Mutating a minibinder against the flagellar protein FlgN

A phenylalanine stands out in this site on FlgN, a flagellar protein from Desulfobacter. Tyrosines from the fourth helix of an 89-residue minibinder gather around its ring, with hydrophobic surface and basic side chains of the target nearby. All structures and binding effects described here are computed predictions, and none has been measured.

Target sequence: MILPRVKADVETDSVAVLERKMVRIRALHKQLSHILETEYVSGMAYDSKSLKKLILRKRNCVNRFEHLVRAMGEQLGMMTGREMSSTMSRSLVDRVKMIQGLTPKQEEVLFGLANDLEQRHRELMKAASRNGLLFKSVLGRLSVTSKYVNHRNMGRTP

Starting binder: MDEEEKLDKKDAEKLAKEQNVDPEKMYKIYVGTEEEIVEVIKEVVEEDEDLDEEIKKLQYLQLKILGLQSVYKRSYRQDEYLKKVWNKL

Backbone model:
């Protein structure tokens, strides 16, 4: 009976699984960036019909994004033997660097993907922040209008 | 139940209390399609037959403004949630 090599096989499968999750997350970053850009344009135009459609599409993408990010975090935890915690290292690149036993080729691929994801995520967060400023501005204006209309509507006496 | 849907329902219930409107109707104003919202607002305004026409117009406008506010609040909330997803990694 040949000694089992389960550890080596598991590590090879684990790298491929992580790579696929990273690629799928990258695709969701592209979809979310497009949604947020369209949302900005529609939000500036007060296009509520477009915004309502985008709310539904964004809900689906955000749910899938959250699922995959959580799954990637769990995969990294298994491959590094460390739980995601408030330790010194928090970047995706730093977490990938903690994986033991990667070949030079695997390192190159995973580090490249990790760097790409971090850059795309920073750009996505900039887009979300820009949209947040727009939404707060519009909500403020609508709040003023709402208070004016409500005041004209006689102050709600019985 | 989806976390987003729970928050939408909670917001709509708060608005329903503030506006003295049926909670189910307010929820439709909060999340409905343009066609659904128009129908529901007409139902709400027409139920109060004792009000004069100018007051009904103001009530109609107020509910439409709340509907538009809801769209922006929901869009904002989604983006704020998105910002938090990566931080859990």
């Amino acid at each position: 009976m040949i000694l089992p090599r389960v550890k080596a096989d598991v590590e090879t499968d684990s790298v491929a699984v992580l790579e696929r999750k990273m690629v799928r997350i990258r695709a969701l970053h592209k979809q979310l960036s497009h949604i947020l850009e369209t949302e900005y344009v529609s939000g500036m135009a007060y296009d509520s019909k477009s915004l309502k459609k985008l709310i539904l599409r964004k809900r689906n993408c955000v749910n899938r994004f959250e699922h995959l990010v959580r799954a990637m975090g769990e995969q990294l935890g298994m491959m590094t033997g460390r739980e995601m915690s408030s330790t010194m290292s928090r970047s995706l690149v730093d977490r990938v660097k903690m994986i033991q036993g990667l070949t030079p080729k695997q390192e190159e691929v995973l580090f490249g993907l990790a760097n790409d994801l971090e850059q795309r995520h920073r750009e996505l967060m900039k887009a979300a922040s820009r949209n947040g400023l727009l939404f707060k501005s519009v909500l403020g204006r609508l709040s003023v209008t709402s208070k004016y209309v409500n005041h004209r509507n006689m102050g709600r006496t019985p | 139940m989806d976390e987003e849907e729970k928050l939408d329902k909670k917001d709509a219930e708060k608005l329903a209390k503030e506006q003295n409107v049926d909670p189910e109707k307010m929820y439709k104003i909060y999340v409905g399609t343009e066609e659904e919202i128009v129908e529901v607002i007409k139902e709400v305004v027409e139920e109060d037959e004792d009000l004069d026409e100018e007051i009904k117009k103001l009530q109609y406008l107020q509910l439409k403004i709340l509907g538009l506010q809801s769209v922006y609040k929901r869009s904002y909330r989604q983006d704020e949630y998105l910002k938090k997803v990566w931080n859990k990694l």

That phenylalanine is target Phe135. Each step mutates the best design so far and is compared with it.

1. Leucine in place of binder Gln62 is predicted to be neutral. The glutamine, on the fourth helix, hydrogen bonds to target Ser146, while leucine rests against target Ser146 and Asn150. The new packing may make up for the lost bond. The starting design stays in place.

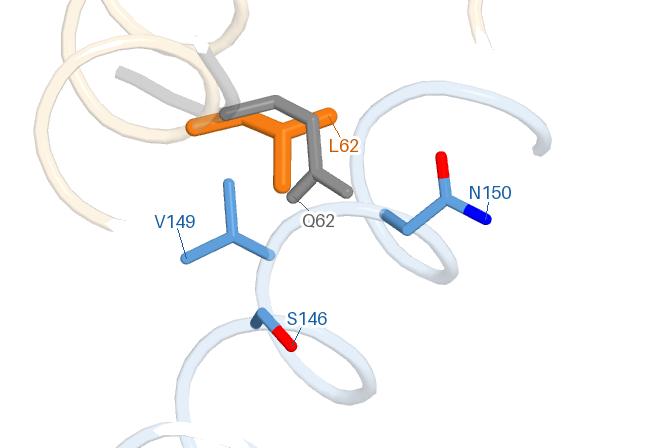
Leucine (orange) in place of binder Gln62 (gray), with target Ser146, Val149 and Asn150 in blue. In every panel, a dashed line is a polar contact in that particular model; the text follows the consensus of the predictions, so the two can differ.

2. With glutamine in place of binder Asp2 and valine in place of Tyr76, predicted binding is unchanged. Asp2, on the first helix, only grazes target Arg59 and Asn63, and glutamine makes no lasting contact. Tyr76, on the fourth helix, lies across target Gly132, Phe135 and Lys136, whereas the smaller valine reaches only Phe135. Binder Val71 and Ser75 gain contact with target Ile55, while binder Trp86 loses target Leu92, so gains and losses may balance. Neither mutation is kept.

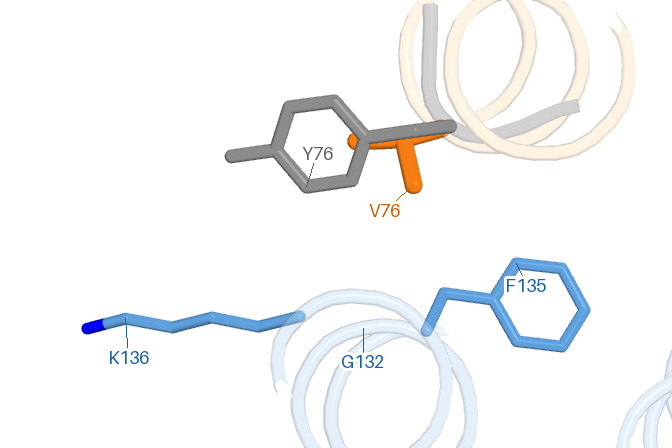
Valine in place of binder Tyr76, beside target Gly132, Phe135 and Lys136.

3. Isoleucine in place of binder Leu89 ranks about the same and is set aside. This C-terminal residue sits against target Val69 and Met72, and its backbone hydrogen bonds to target Arg95. Isoleucine keeps the hydrophobic contacts and touches Arg95 without the bond, which suggests that either isomer covers this patch adequately.

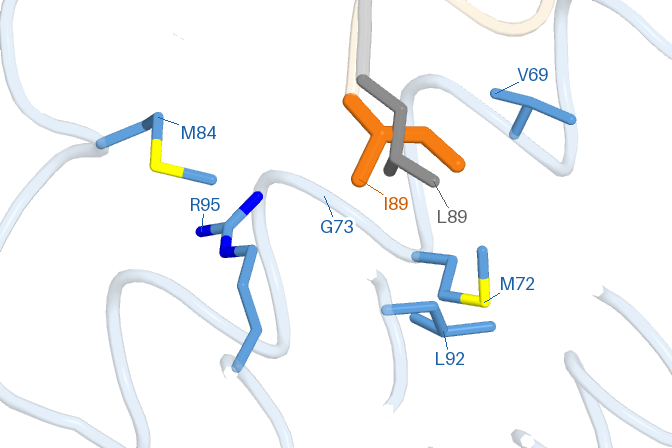
Isoleucine in place of binder Leu89, with target residues including Val69, Met72, Leu92 and Arg95.

4. Valine in place of binder Arg74 is expected neither to help nor to hurt. Both side chains meet target Ile55 from the fourth helix, and valine removes a positive charge close to target Arg59. However, the binder also shifts: its Lys64 and Leu68 gain target Tyr46, while its Leu61 loses target Val149 and its Leu68 loses target Leu142. Any relief from repulsion may be offset by this rearrangement, and Arg74 stays.

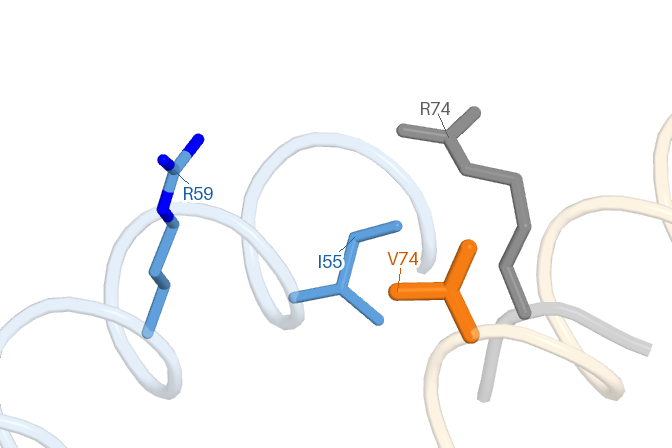
Valine in place of binder Arg74, near target Ile55 and Arg59.

5. Glutamine in place of binder Ile55 is predicted to be beneficial and is carried forward. Old and new side chains, early in the fourth helix, only brush target Asn153, so their direct contacts explain little. Elsewhere, binder Leu58 gains contact with target Val149, and binder Tyr76 forms a hydrogen bond to target Lys136. An amide plausibly suits this polar edge better than a hydrocarbon does.

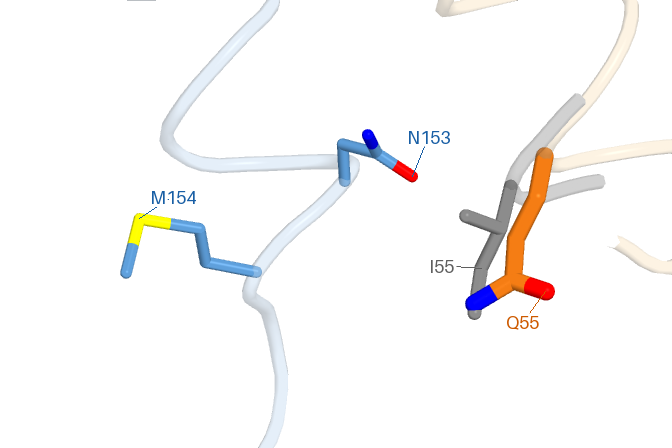
Glutamine in place of binder Ile55, with target Asn153 and Met154.

6. Leucine in place of binder Gln62, now alongside Gln55, again leaves predicted binding unchanged. It gives up the hydrogen bond to target Ser146, stays in contact with that residue and adds target Asn150. Binder Gln59 gains a bond to target Arg156 as binder Tyr76 loses its bond to target Lys136. The exchange looks even, and glutamine is retained.

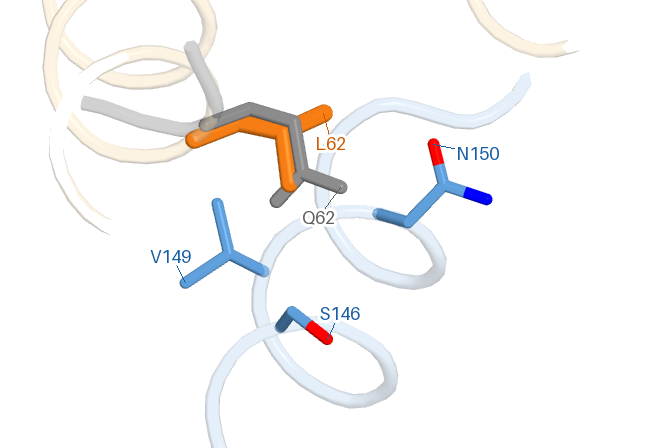
Leucine in place of binder Gln62, shown with target Ser146, Val149 and Asn150.

7. Glutamate in place of binder Asp79 is predicted to be neutral and is not kept. Either acid, on the fourth helix, forms a salt bridge with target Lys58 while lying near the like charge of target Glu39. The longer glutamate also reaches target Asn131 and Phe135, but other contacts drop away, including binder Lys73 with target Leu139. The extra length seems to leave the balance of charges much as it was.

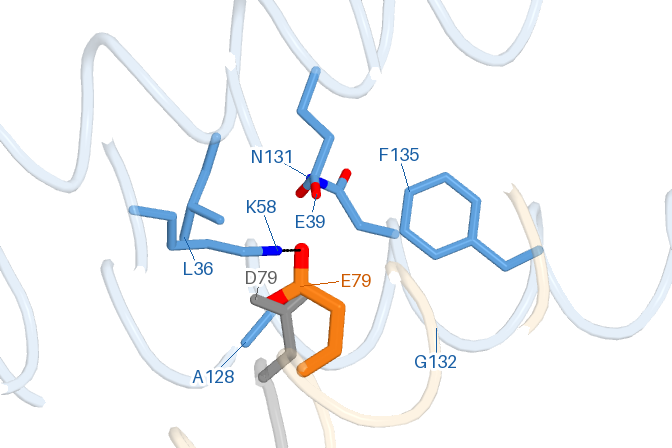
Glutamate in place of binder Asp79, among target residues including Glu39, Lys58, Asn131 and Phe135.

8. Threonine in place of binder Asn87 ranks level with the best design so far. Near the end of the fourth helix, asparagine makes only glancing contact with target Ser86, and threonine has no stable partner. The bond from binder Tyr76 to target Lys136 disappears again without evident cost, suggesting that it contributes little. Asn87 remains.

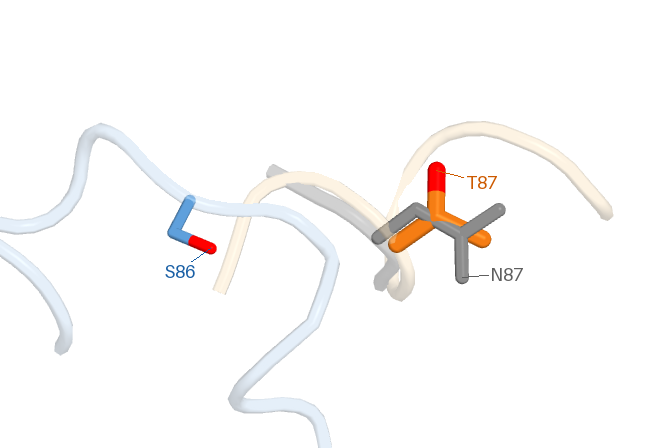
Threonine in place of binder Asn87, near target Ser86.

9. Predicted binding is unchanged with lysine in place of binder Gln62. Lysine leaves target Ser146, giving up the hydrogen bond, and leans on target Asn150. Since an amide, a hydrophobe and a cation all fare alike here, that bond appears dispensable. The mutation is dropped.

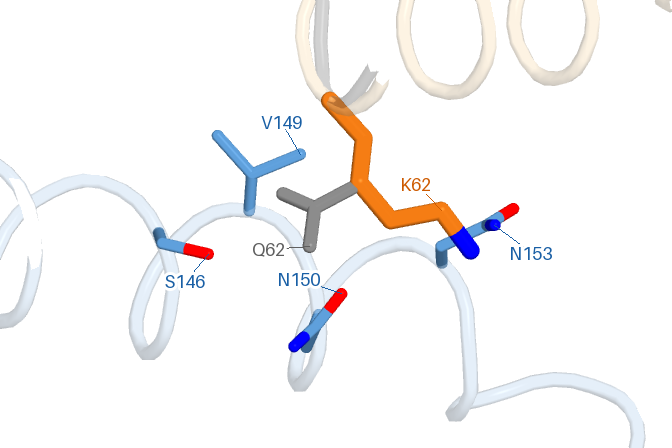
Lysine in place of binder Gln62, with target Ser146, Val149, Asn150 and Asn153.

10. Threonine in place of binder Ser75 is expected to make no real difference. The serine, on the fourth helix, touches target Phe135 and bonds through its backbone to target Lys58. Threonine keeps Phe135 and adds target Glu39 but loses that bond, and binder Leu82 loses target Met125. There seems to be room for the extra methyl group but no net reward, so serine stays.

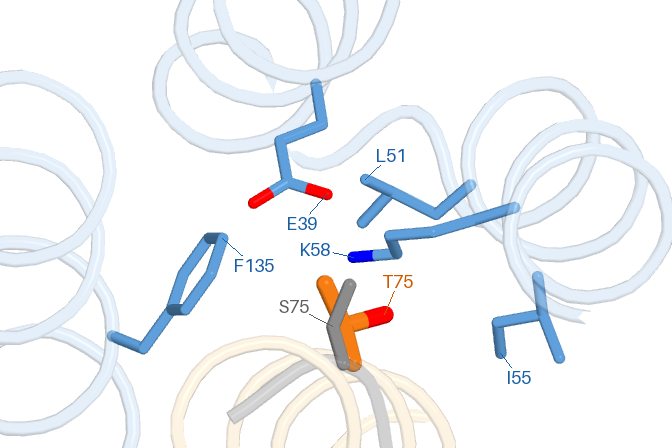
Threonine in place of binder Ser75, with target Glu39, Leu51, Ile55, Lys58 and Phe135.

11. Glutamine in place of binder Asn87 is predicted to be neutral and is not adopted. The faint contact with target Ser86 goes, as does a salt bridge from neighboring binder Lys88 to target Glu66. Together with the threonine result, this suggests that position 87 lies outside the working interface.

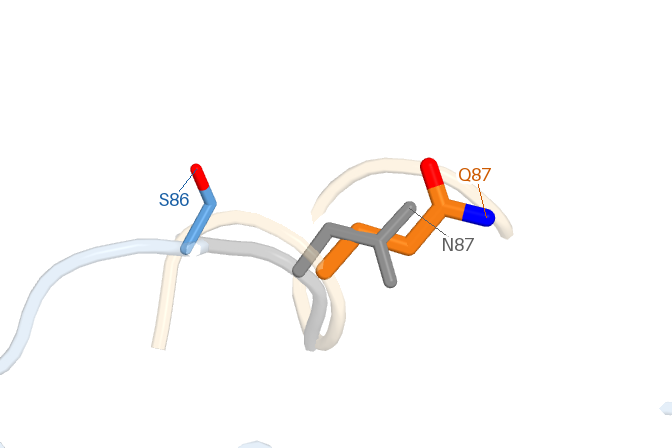
Glutamine in place of binder Asn87, beside target Ser86.

12. With glutamine in place of binder Lys88, the design ranks about the same. At the end of the fourth helix, a salt bridge to target Glu66 gives way to a hydrogen bond to target Arg70. Exposed ion pairs compete with water and often contribute little, which may explain the even trade. Lys88 is retained.

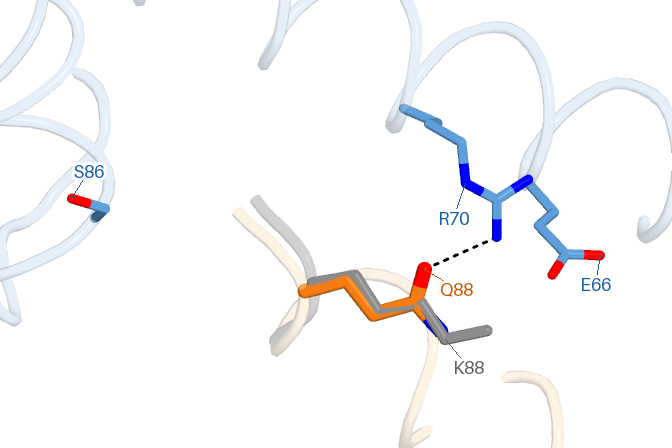
Glutamine in place of binder Lys88, with target Glu66, Arg70 and Ser86.

13. Serine in place of binder Gly67 is expected to help, and it joins Gln55 in the best design so far. Glycine has no persistent target contact, and serine only just reaches target Lys52. So light a touch hardly explains the gain. Replacing a flexible glycine in the middle of the fourth helix may steady it, and the hydroxyl offers the lysine a possible partner.

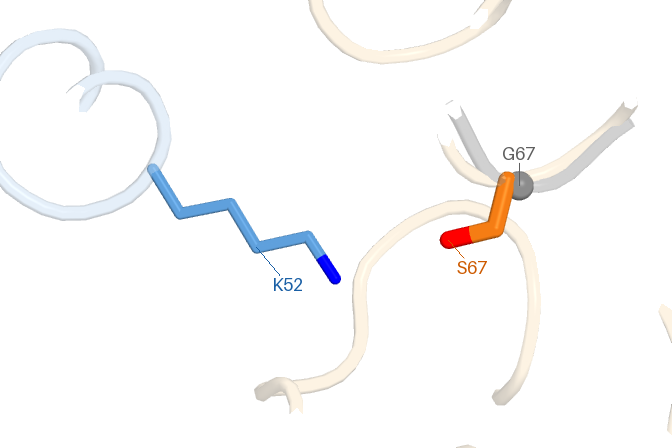
Serine in place of binder Gly67, near target Lys52.

14. With valine in place of binder Ile37 and serine in place of Val71, predicted binding is improved, and both are carried forward. Position 37, on the third helix, skims target Lys52 before and after. On the fourth helix, Val71 contacts target Leu51 and Lys52, while serine keeps only Leu51. Binder Leu68 gains target Tyr46, and binder Ser75 gains a hydrogen bond to target Lys58. Against that, binder Gly32 loses its backbone bond to target Lys52, and binder Leu82 loses target Val62. Smaller side chains may let the helix settle more comfortably, but neither mutation can be credited alone.

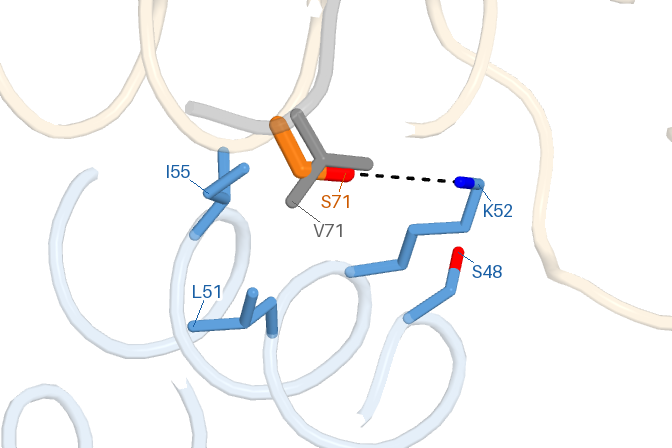
Serine in place of binder Val71, with target Ser48, Leu51, Lys52 and Ile55.

15. Glutamate in place of binder Arg74, together with arginine in place of Tyr76, is predicted to be strongly deleterious. Glu74 keeps target Ile55 and turns the like-charge pairing with target Arg59 into a salt bridge, which looks favorable in isolation. Arg76 keeps target Gly132 and Phe135 but loses Lys136, which may repel it. Despite some new contacts elsewhere, binder Glu34 and Glu35 lose their salt bridges to target Lys52 and Lys49, and binder Glu4 no longer rests against target Arg59. Valine is tolerated at each position in earlier steps, so the new charges are plausible causes, although their effects cannot be separated. Both mutations are discarded.

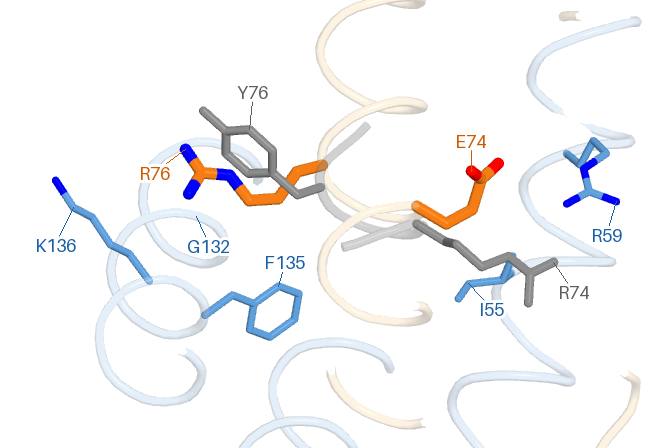
Glutamate in place of binder Arg74 and arginine in place of Tyr76, with target Ile55, Arg59, Gly132, Phe135 and Lys136.

16. Glutamine in place of binder Tyr72, with histidine in place of Val85, ranks lower, and neither is kept. Both positions are on the fourth helix. Tyr72 nestles among target Gly43, Leu51, Phe135, Val138, Leu139 and Leu142 and hydrogen bonds to the Gly43 backbone, whereas glutamine retains only Phe135. His85 keeps target Phe65 and Glu66 but loses Val69. Binder contacts with target Ser146 and Val149 also fall away. Poorer filling of hydrophobic surface is a likely cause, though the share due to each mutation is unknown.

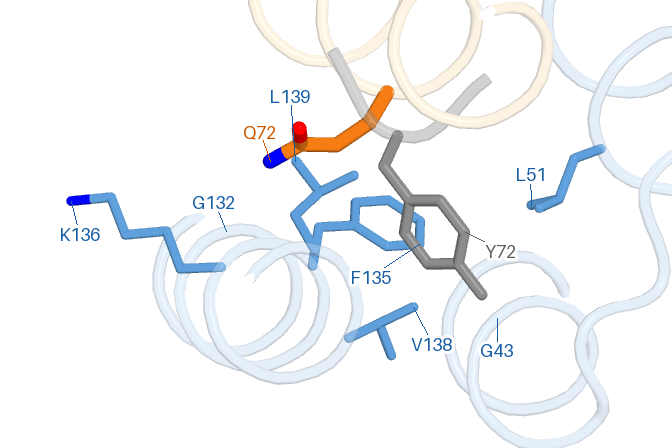
Glutamine in place of binder Tyr72, among target residues including Gly43, Leu51, Phe135, Val138 and Leu139.

The best design overall comes from step 14 and carries Val37, Gln55, Ser67 and Ser71. It ranks far higher than the start, and its interface is predicted with confidence. In the model of this design, binder Gln55 hydrogen bonds to the backbone of target Arg156, and binder Ser67 to target Lys52, although neither bond appears when those mutations are introduced.

Final binder: MDEEEKLDKKDAEKLAKEQNVDPEKMYKIYVGTEEEVVEVIKEVVEEDEDLDEEQKKLQYLQLKILSLQSSYKRSYRQDEYLKKVWNKL

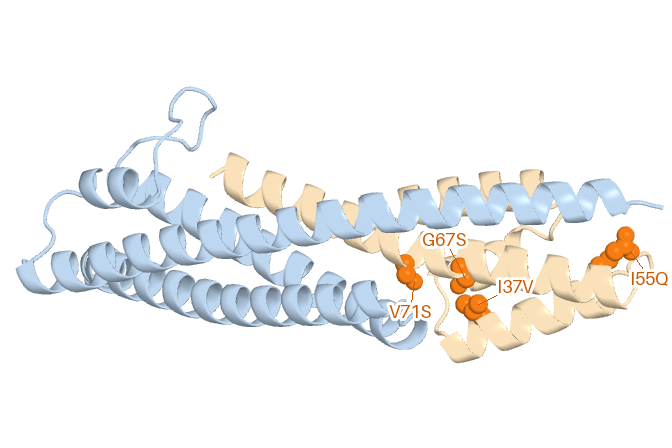
The whole final complex, with the target in pale blue, the binder in pale orange and side chains that differ from the start as orange spheres.

For this target, the predictions favor a long helix with hydrophobic anchors and polar edges. Binder Tyr72 fills the pocket beside target Phe135, with binder Leu68 and Tyr76 nearby. Binder Leu82, Val85, Trp86 and Leu89 cover the patch around target Phe65 and Val69, while binder Leu58 and Leu61 meet target Val149. Acidic binder residues Glu4, Glu34, Glu35, Glu54 and Asp79 pair with the target's lysines and arginines. Most of these roles are inferred from modelled contacts without an isolating mutation.

Around those anchors, the predictions favor glutamine at binder position 55, serine over glycine at 67, and the smaller pair of Val37 and Ser71. Binder positions 62, 75, 79, 87, 88 and 89 accept the alternatives tried without predicted gain. The changes they disfavor are Glu74 combined with Arg76, despite its new salt bridge, and the joint replacement of Tyr72 and Val85 with polar side chains that cover less of the target's hydrophobic surface.